# A minibinder for a Streptomyces serine/threonine protein kinase

The target is a Streptomyces serine/threonine protein kinase, possibly a single domain of it: MPPEGWRRDVKTGSEVHYTSPDAAQELAAKSSLARDDLMDSWQKSEENAQQGQQYRKIRLERTTFRGHPAVVWEYTFTLQGAPWHARLLGFTVEGKSYQINTWYWPDMEAEALQTYEKVRDTFTVL

The starting design is a 93-residue minibinder: DDDDDEEDKLFQAALELLQALLKKLRKAEEDASSSLSGSSSATDAIIETLFERLFDLLYKIMKKNGDNPFAQHILPIAQRAMRRFRRRRRAAA

## The binding site

The site combines a helical stretch of the target, from Leu38 to Gln51, with strands bearing the aromatic residues Trp73, Tyr75, Phe77, Trp84 and Trp103. Binder helix 1 runs past target Asn48, Gln51 and Leu79, while binder helix 3 and the loop before it lie against the strands.

All structures here are computed, and every gain, loss or lack of effect is likewise an estimate, not a measurement. Each mutant is compared with the parent sequence, meaning the best design up to that point.

## Polar contacts across the site

The first mutant changes aspartate 4 to arginine and glutamine 72 to tyrosine. Binder Asp4 forms a salt bridge with target Lys44, and binder Gln72 hydrogen-bonds to target Glu15 and Asn101 while resting on Ala28 and Trp103. The mutant ranks far lower and cannot be placed reliably on the target. Arginine may repel the lysine, and tyrosine may be too bulky for the glutamine's polar niche, but the two effects cannot be separated.

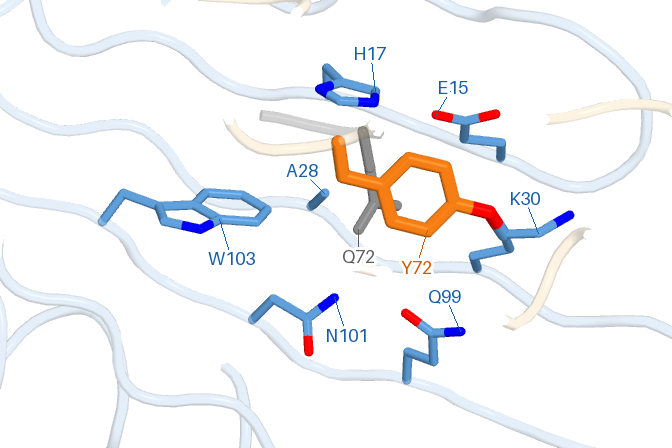
Glutamine 72 to tyrosine, with the old side chain in gray, the new one in orange and target residues, including Glu15, Asn101 and Trp103, in blue. Only one of the repeated predictions is pictured each time, with dashes for its possible hydrogen bonds; a bond that most other predictions lack is treated as absent in the text.

Binder Gln12, in helix 1, has a backbone hydrogen bond with target Gln51. Mutating glutamine 12 to lysine is predicted to be harmless, though not an improvement. The bond persists, plausibly because it depends little on this side chain.

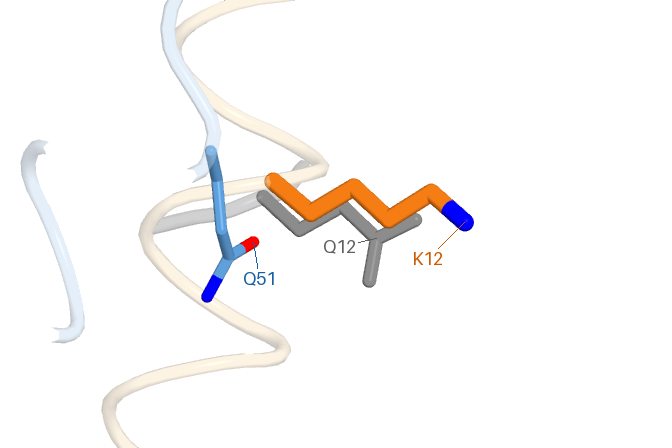
Glutamine 12 to lysine, beside target Gln51.

In the binder's loop, aspartate 67 to asparagine removes the charge from a residue that pairs with target Lys30. The ranking is essentially unchanged. Asn67 lies against target Leu38 and hydrogen-bonds to Ser41, Gln99 and, through backbone, Trp42, which may compensate for the salt bridge.

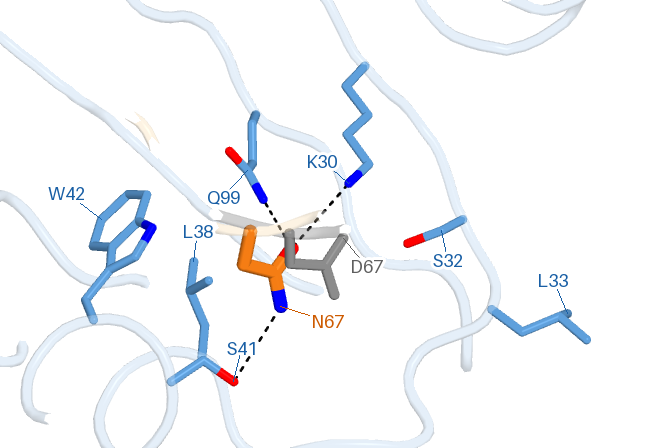
Aspartate 67 to asparagine, with target Lys30, Leu38, Ser41, Trp42 and Gln99.

Next comes lysine 23 to arginine, at a helix 1 position that only grazes target Gln80. This mutant is predicted to bind about as well as the parent sequence. Arginine makes fuller contact with Gln80, but exchanging one long cationic side chain for another apparently matters little.

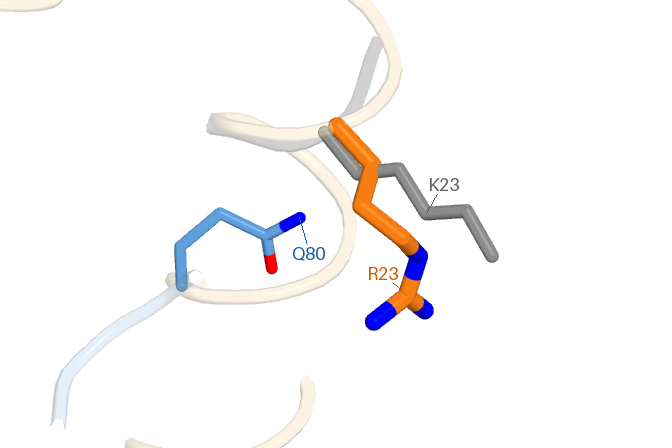
Lysine 23 to arginine, near target Gln80.

## Helix 3 and the target's strands

Arginine 26 to proline is combined with proline 69 to glycine. Binder Arg26 hydrogen-bonds to the backbone of target Gln80, and binder Pro69, at the start of helix 3, nestles against target Trp42, Trp73 and Leu88. The mutant is predicted to bind far worse, and no dependable complex emerges. Either mutation could be responsible: proline tends to break a helix, and glycine gives up both the ring's nonpolar surface and its rigidity.

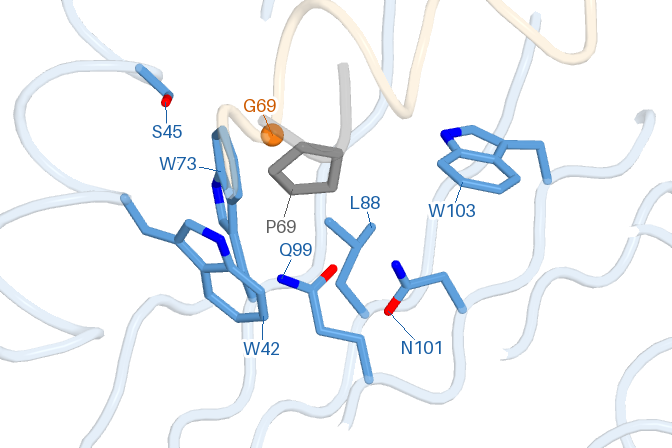
Proline 69 to glycine, with target Trp42, Trp73 and Leu88.

Isoleucine 77 to alanine shortens a binder side chain that sits on target Leu79 and Trp84. The modelled interaction gets weaker, and the binder's position becomes uncertain. Alanine is probably too small to cover this hydrophobic patch.

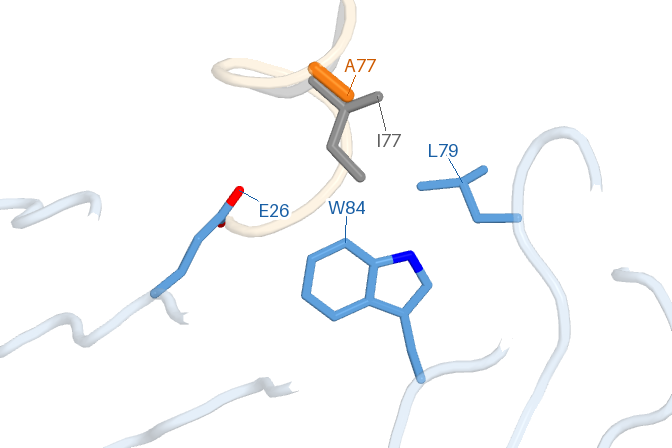
Isoleucine 77 to alanine, with target Glu26, Leu79 and Trp84.

Another mutant pairs proline 69 to phenylalanine with glutamine 79 to asparagine. The proline occupies the pocket at target Trp42, Trp73 and Leu88, and the glutamine hydrogen-bonds to target Lys11. The pair is predicted to be very harmful, leaving no trustworthy binding geometry. Phenylalanine may overfill the pocket, and the shorter asparagine may fail to reach the lysine.

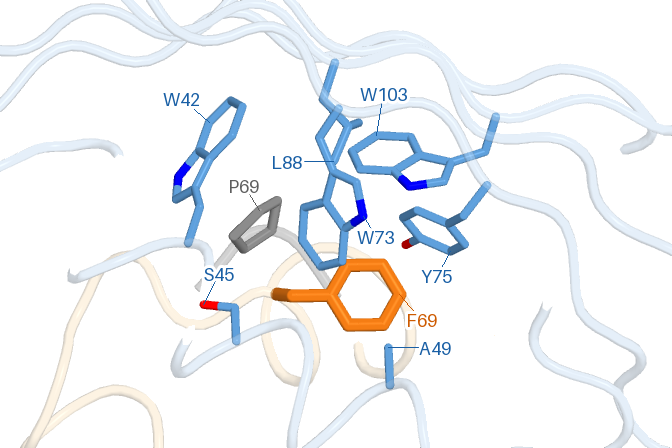
Proline 69 to phenylalanine, laid onto the earlier design's pose, with target Trp42, Trp73, Tyr75 and Leu88.

Aspartate 3 to methionine is tested with proline 76 to methionine. Binder Asp3 has no lasting contact with the target, while binder Pro76, within helix 3, touches target His17. The mutant is predicted to bind better. Met3 remains free of the target, whereas Met76 reaches target Glu26, Trp84 and Trp103. Elsewhere, binder His73 gains a hydrogen bond to target Tyr75, and the salt bridge from binder Asp67 to target Lys30 is lost. A flexible nonpolar side chain suits the tryptophans, and removing proline may steady the helix, so Met76 is the likelier contributor, although it is not tested alone. Both mutations enter the parent sequence.

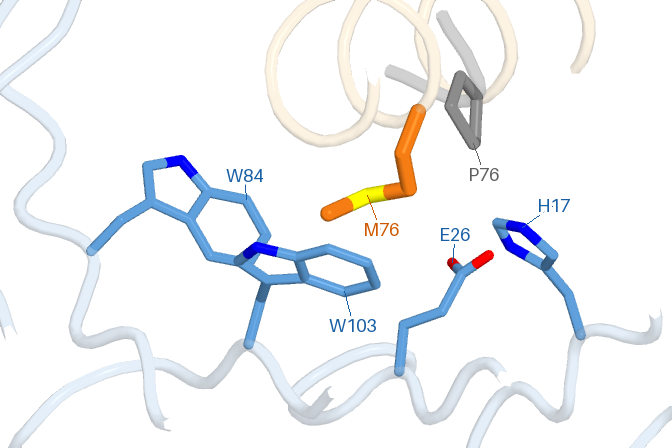
Proline 76 to methionine, with target His17, Glu26, Trp84 and Trp103.

Proline 69 to tyrosine and glutamine 79 to phenylalanine put aromatic rings on the binder residues facing the target's Trp42 pocket and Lys11, respectively. This mutant ranks far lower, with no reliable placement. Phenylalanine cannot keep the hydrogen bond to the lysine. Smaller and larger replacements for Pro69 all accompany steep declines, suggesting that its compact, rigid ring matters, though each comes with a second mutation.

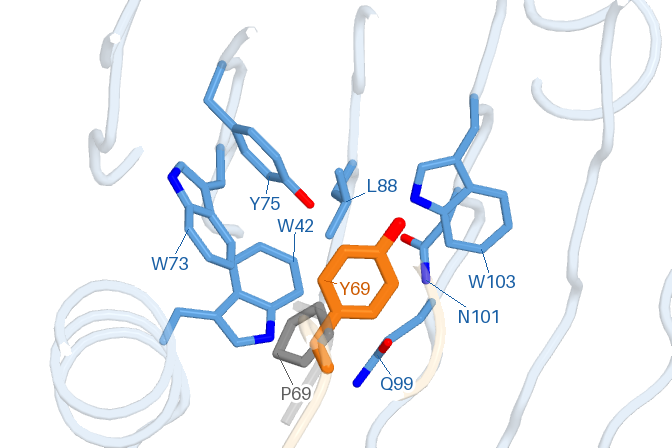
Proline 69 to tyrosine, with target Trp42, Trp73, Tyr75 and Leu88.

## Helix 1 and the rim of the site

Glutamine 12 to asparagine, at the backbone hydrogen bond with target Gln51, is combined with arginine 26 to threonine, at the bond to target Gln80. The modelled interaction is about as strong as before. Binder Asn12 still hydrogen-bonds to Gln51, but Thr26 makes no persistent contact. The Arg26 bond therefore looks dispensable, and the parent sequence is retained.

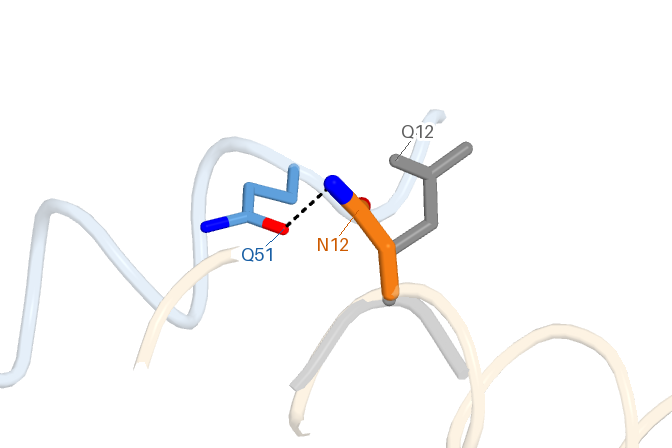
Glutamine 12 to asparagine, beside target Gln51.

Binder Phe11 lies against target Asn48. With phenylalanine 11 to valine, the modelled interaction gets much stronger. Val11 contacts both Asn48 and Gln51 of the target. Binder Glu7 regains a hydrogen bond to target Asn48, and binder Asp67 now meets target Leu38 and Gln99, while binder His73 loses touch with target Tyr75. The smaller side chain may let helix 1 settle more comfortably against the polar target helix. Val11 joins both methionines in the parent sequence.

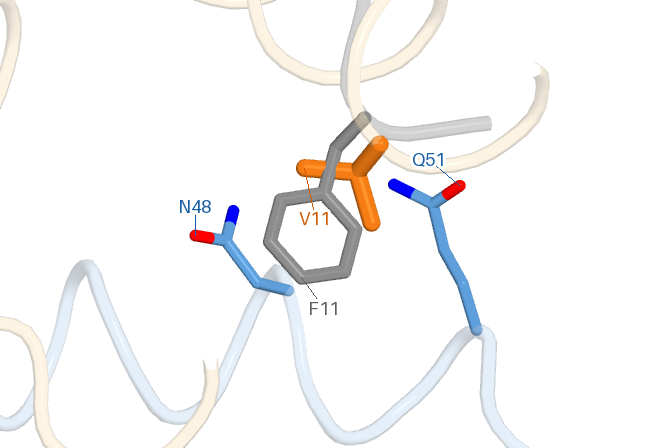
Phenylalanine 11 to valine, with target Asn48 and Gln51.

Glutamine 12 to lysine now appears with glutamine 79 to glutamate. The original binder residues hydrogen-bond with target Gln51 and Lys11, respectively. Together the mutations are predicted to be harmful. Glu79 does form a salt bridge with target Lys11, but binder Lys12 scarcely reaches Gln51, and Val11 also loses contact with it. A charge pair at the rim may be worth less than a well-seated helix 1.

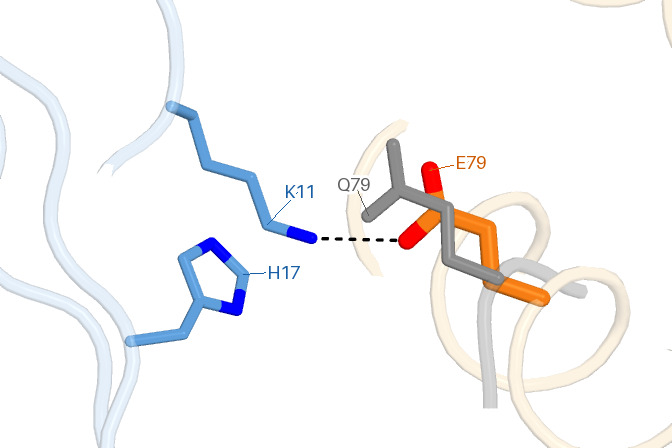
Glutamine 79 to glutamate, with target Lys11 and His17.

Alanine 13 to glutamine alters a helix 1 residue with no regular target contact. The mutant is predicted to bind much worse. Gln13 does not engage the target either, yet binder Asn65 loses its hydrogen bond to target Ser41, and binder Asp67 leaves target Leu38 and Gln99. Local contacts do not explain this result, and an effect on the binder's own packing is only a possibility.

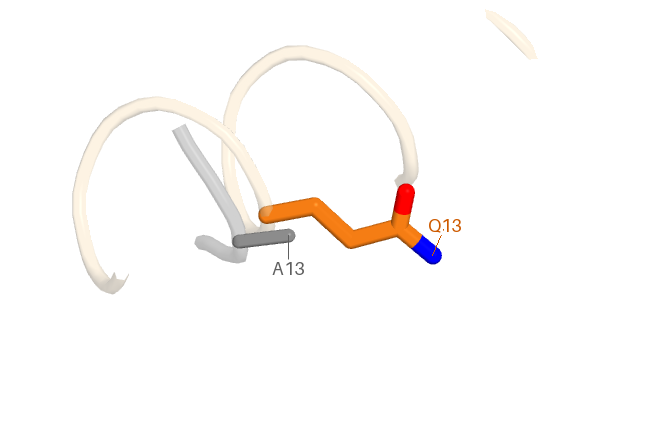
Alanine 13 to glutamine, with no target residue close enough to be drawn.

Aspartate 8 to phenylalanine and arginine 80 to isoleucine replace two charged binder residues with hydrophobic ones. Asp8 hydrogen-bonds to target Gln51, and Arg80 rests on target Ala23. The combination ranks lower. Phe8 lies on target Glu47 and Asn48, and Ile80 adds contact with target Trp84, but binder Glu7, Val11 and Gln12 all lose interactions with the target helix. Disturbing this polar network may outweigh the added nonpolar contact.

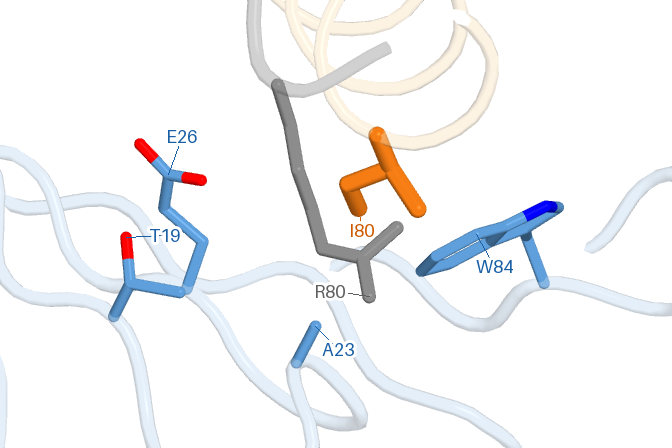
Arginine 80 to isoleucine, with target Thr19, Ala23, Glu26 and Trp84.

A further mutant joins glutamine 12 to lysine, at the contact with target Gln51, with arginine 89 to lysine, at a helix 3 position that has no stable target partner. The modelled interaction gets far weaker. Binder Lys89 stays clear of the target, Lys12 only brushes Gln51, and binder Glu7 loses its bond to target Asn48. Lysine 12 is neutral in the starting design, so its effect may depend on the surrounding sequence, but the partner mutations cannot be excluded.

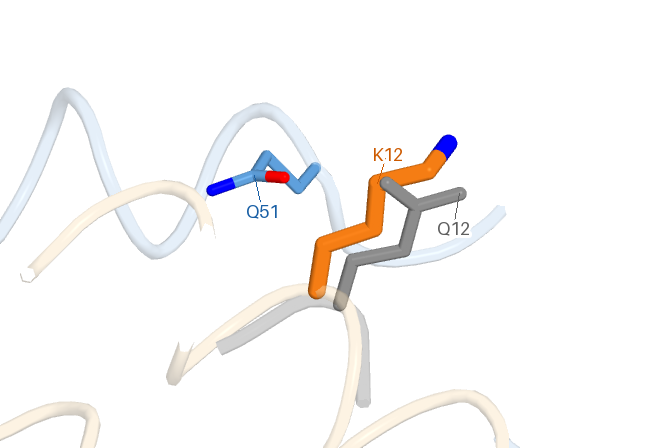
Glutamine 12 to lysine, shown with target Gln51.

## The contacts around target Asn48, Leu79 and Gln80

Glutamate 7 to valine is paired with glutamine 19 to glutamate. Binder Glu7 hydrogen-bonds to target Asn48, and binder Gln19 leans on target Leu79. The mutant is predicted to bind worse. Val7 hardly meets Asn48, and Glu19 contacts target Gln80 in place of Leu79. The missing hydrogen bond and a new charge near a hydrophobic residue could each contribute.

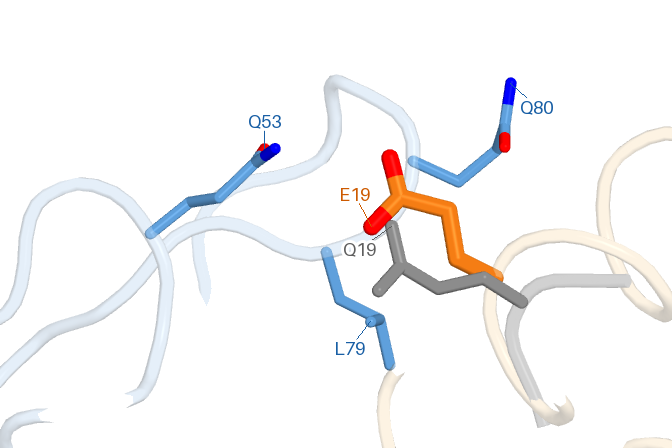
Glutamine 19 to glutamate, with target Gln53, Leu79 and Gln80.

Lysine 23 to isoleucine makes the binder residue that skims target Gln80 hydrophobic. It ranks far below the parent sequence. Ile23 has closer contact with Gln80, but hydrogen bonds from binder Glu7 to target Asn48 and from binder Asp67 to target Gln99 disappear. Given the earlier tolerance of arginine, this position may prefer a long, charged side chain, although its contacts do not account for so large a drop.

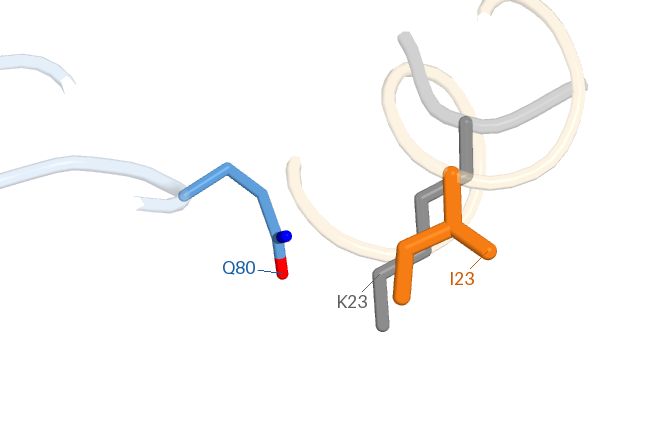
Lysine 23 to isoleucine, near target Gln80.

Leucine 18 to valine accompanies lysine 23 to glutamine. Binder Leu18 sits against target Leu79, and Lys23 is at the fringe of target Gln80. This pair is predicted to be strongly harmful. Both local contacts look much the same, so they offer little explanation. Valine's lower helix propensity or the loss of charge at position 23 may be involved.

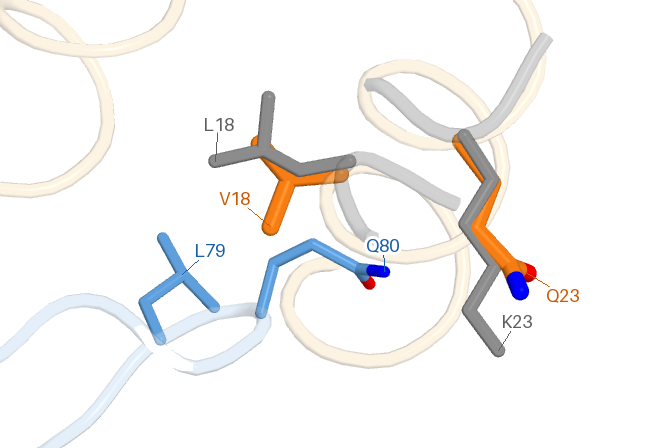
Leucine 18 to valine and lysine 23 to glutamine, with target Leu79 and Gln80.

Lysine 23 to valine, again at the glancing contact with target Gln80, is combined with phenylalanine 70 to methionine. Binder Phe70 lies among target Asn48, Ala49, Tyr75 and Phe77 and has a backbone hydrogen bond with Ser45. The mutant is predicted to bind far worse. Val23 remains marginal, and Met70 keeps only Ala49 and Tyr75. Methionine probably fills this site less well than a flat ring, but isoleucine at position 23 causes a large decline by itself, so the valine may matter as much.

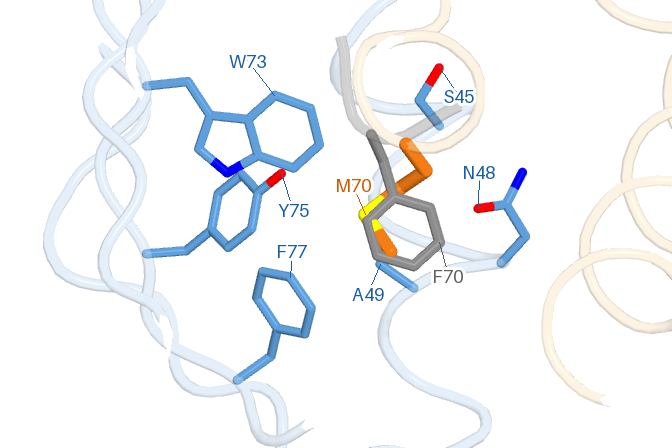
Phenylalanine 70 to methionine, with target Ser45, Asn48, Ala49, Tyr75 and Phe77.

## The interface as a whole

The best design carries aspartate 3 to methionine, phenylalanine 11 to valine and proline 76 to methionine. It ranks far higher than the starting design, and its interface is predicted with confidence.

Its sequence is: DDMDDEEDKLVQAALELLQALLKKLRKAEEDASSSLSGSSSATDAIIETLFERLFDLLYKIMKKNGDNPFAQHILMIAQRAMRRFRRRRRAAA

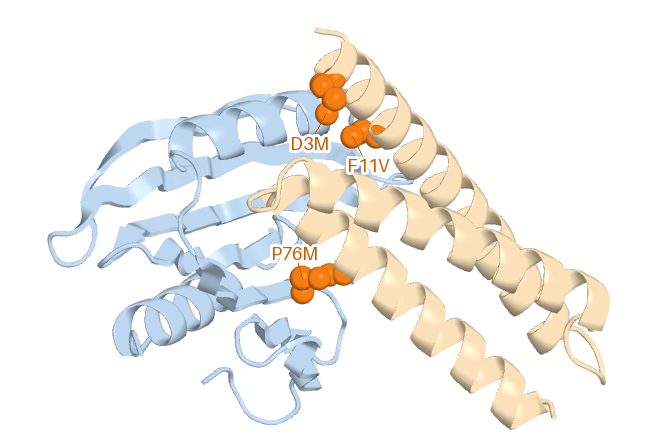
The final complex, with the target in pale blue, the binder in pale orange and the side chains that differ from the start as orange spheres.

The predictions favor a binder whose helix 3 covers the target's aromatic strands with closely fitting side chains. These are a compact proline at 69 against target Trp42, Trp73 and Leu88, phenylalanine at 70 against Tyr75 and Phe77, methionine at 76 reaching Trp103, and isoleucine at 77 on Leu79 and Trp84. Glutamines at binder positions 72 and 79 supply hydrogen bonds beside this core. Of these residues, only Ile77 is tested alone.

Along target Asn48 and Gln51, the predictions favor a small nonpolar residue at binder position 11, flanked by hydrogen-bonding Glu7, Asp8 and Gln12. They also favor keeping alanine at 13 and a cationic residue at 23, although neither makes much target contact. They disfavor shrinking Ile77, replacing Pro69, a bulky ring at 11, and trading the polar contacts of helix 1 for hydrophobic ones.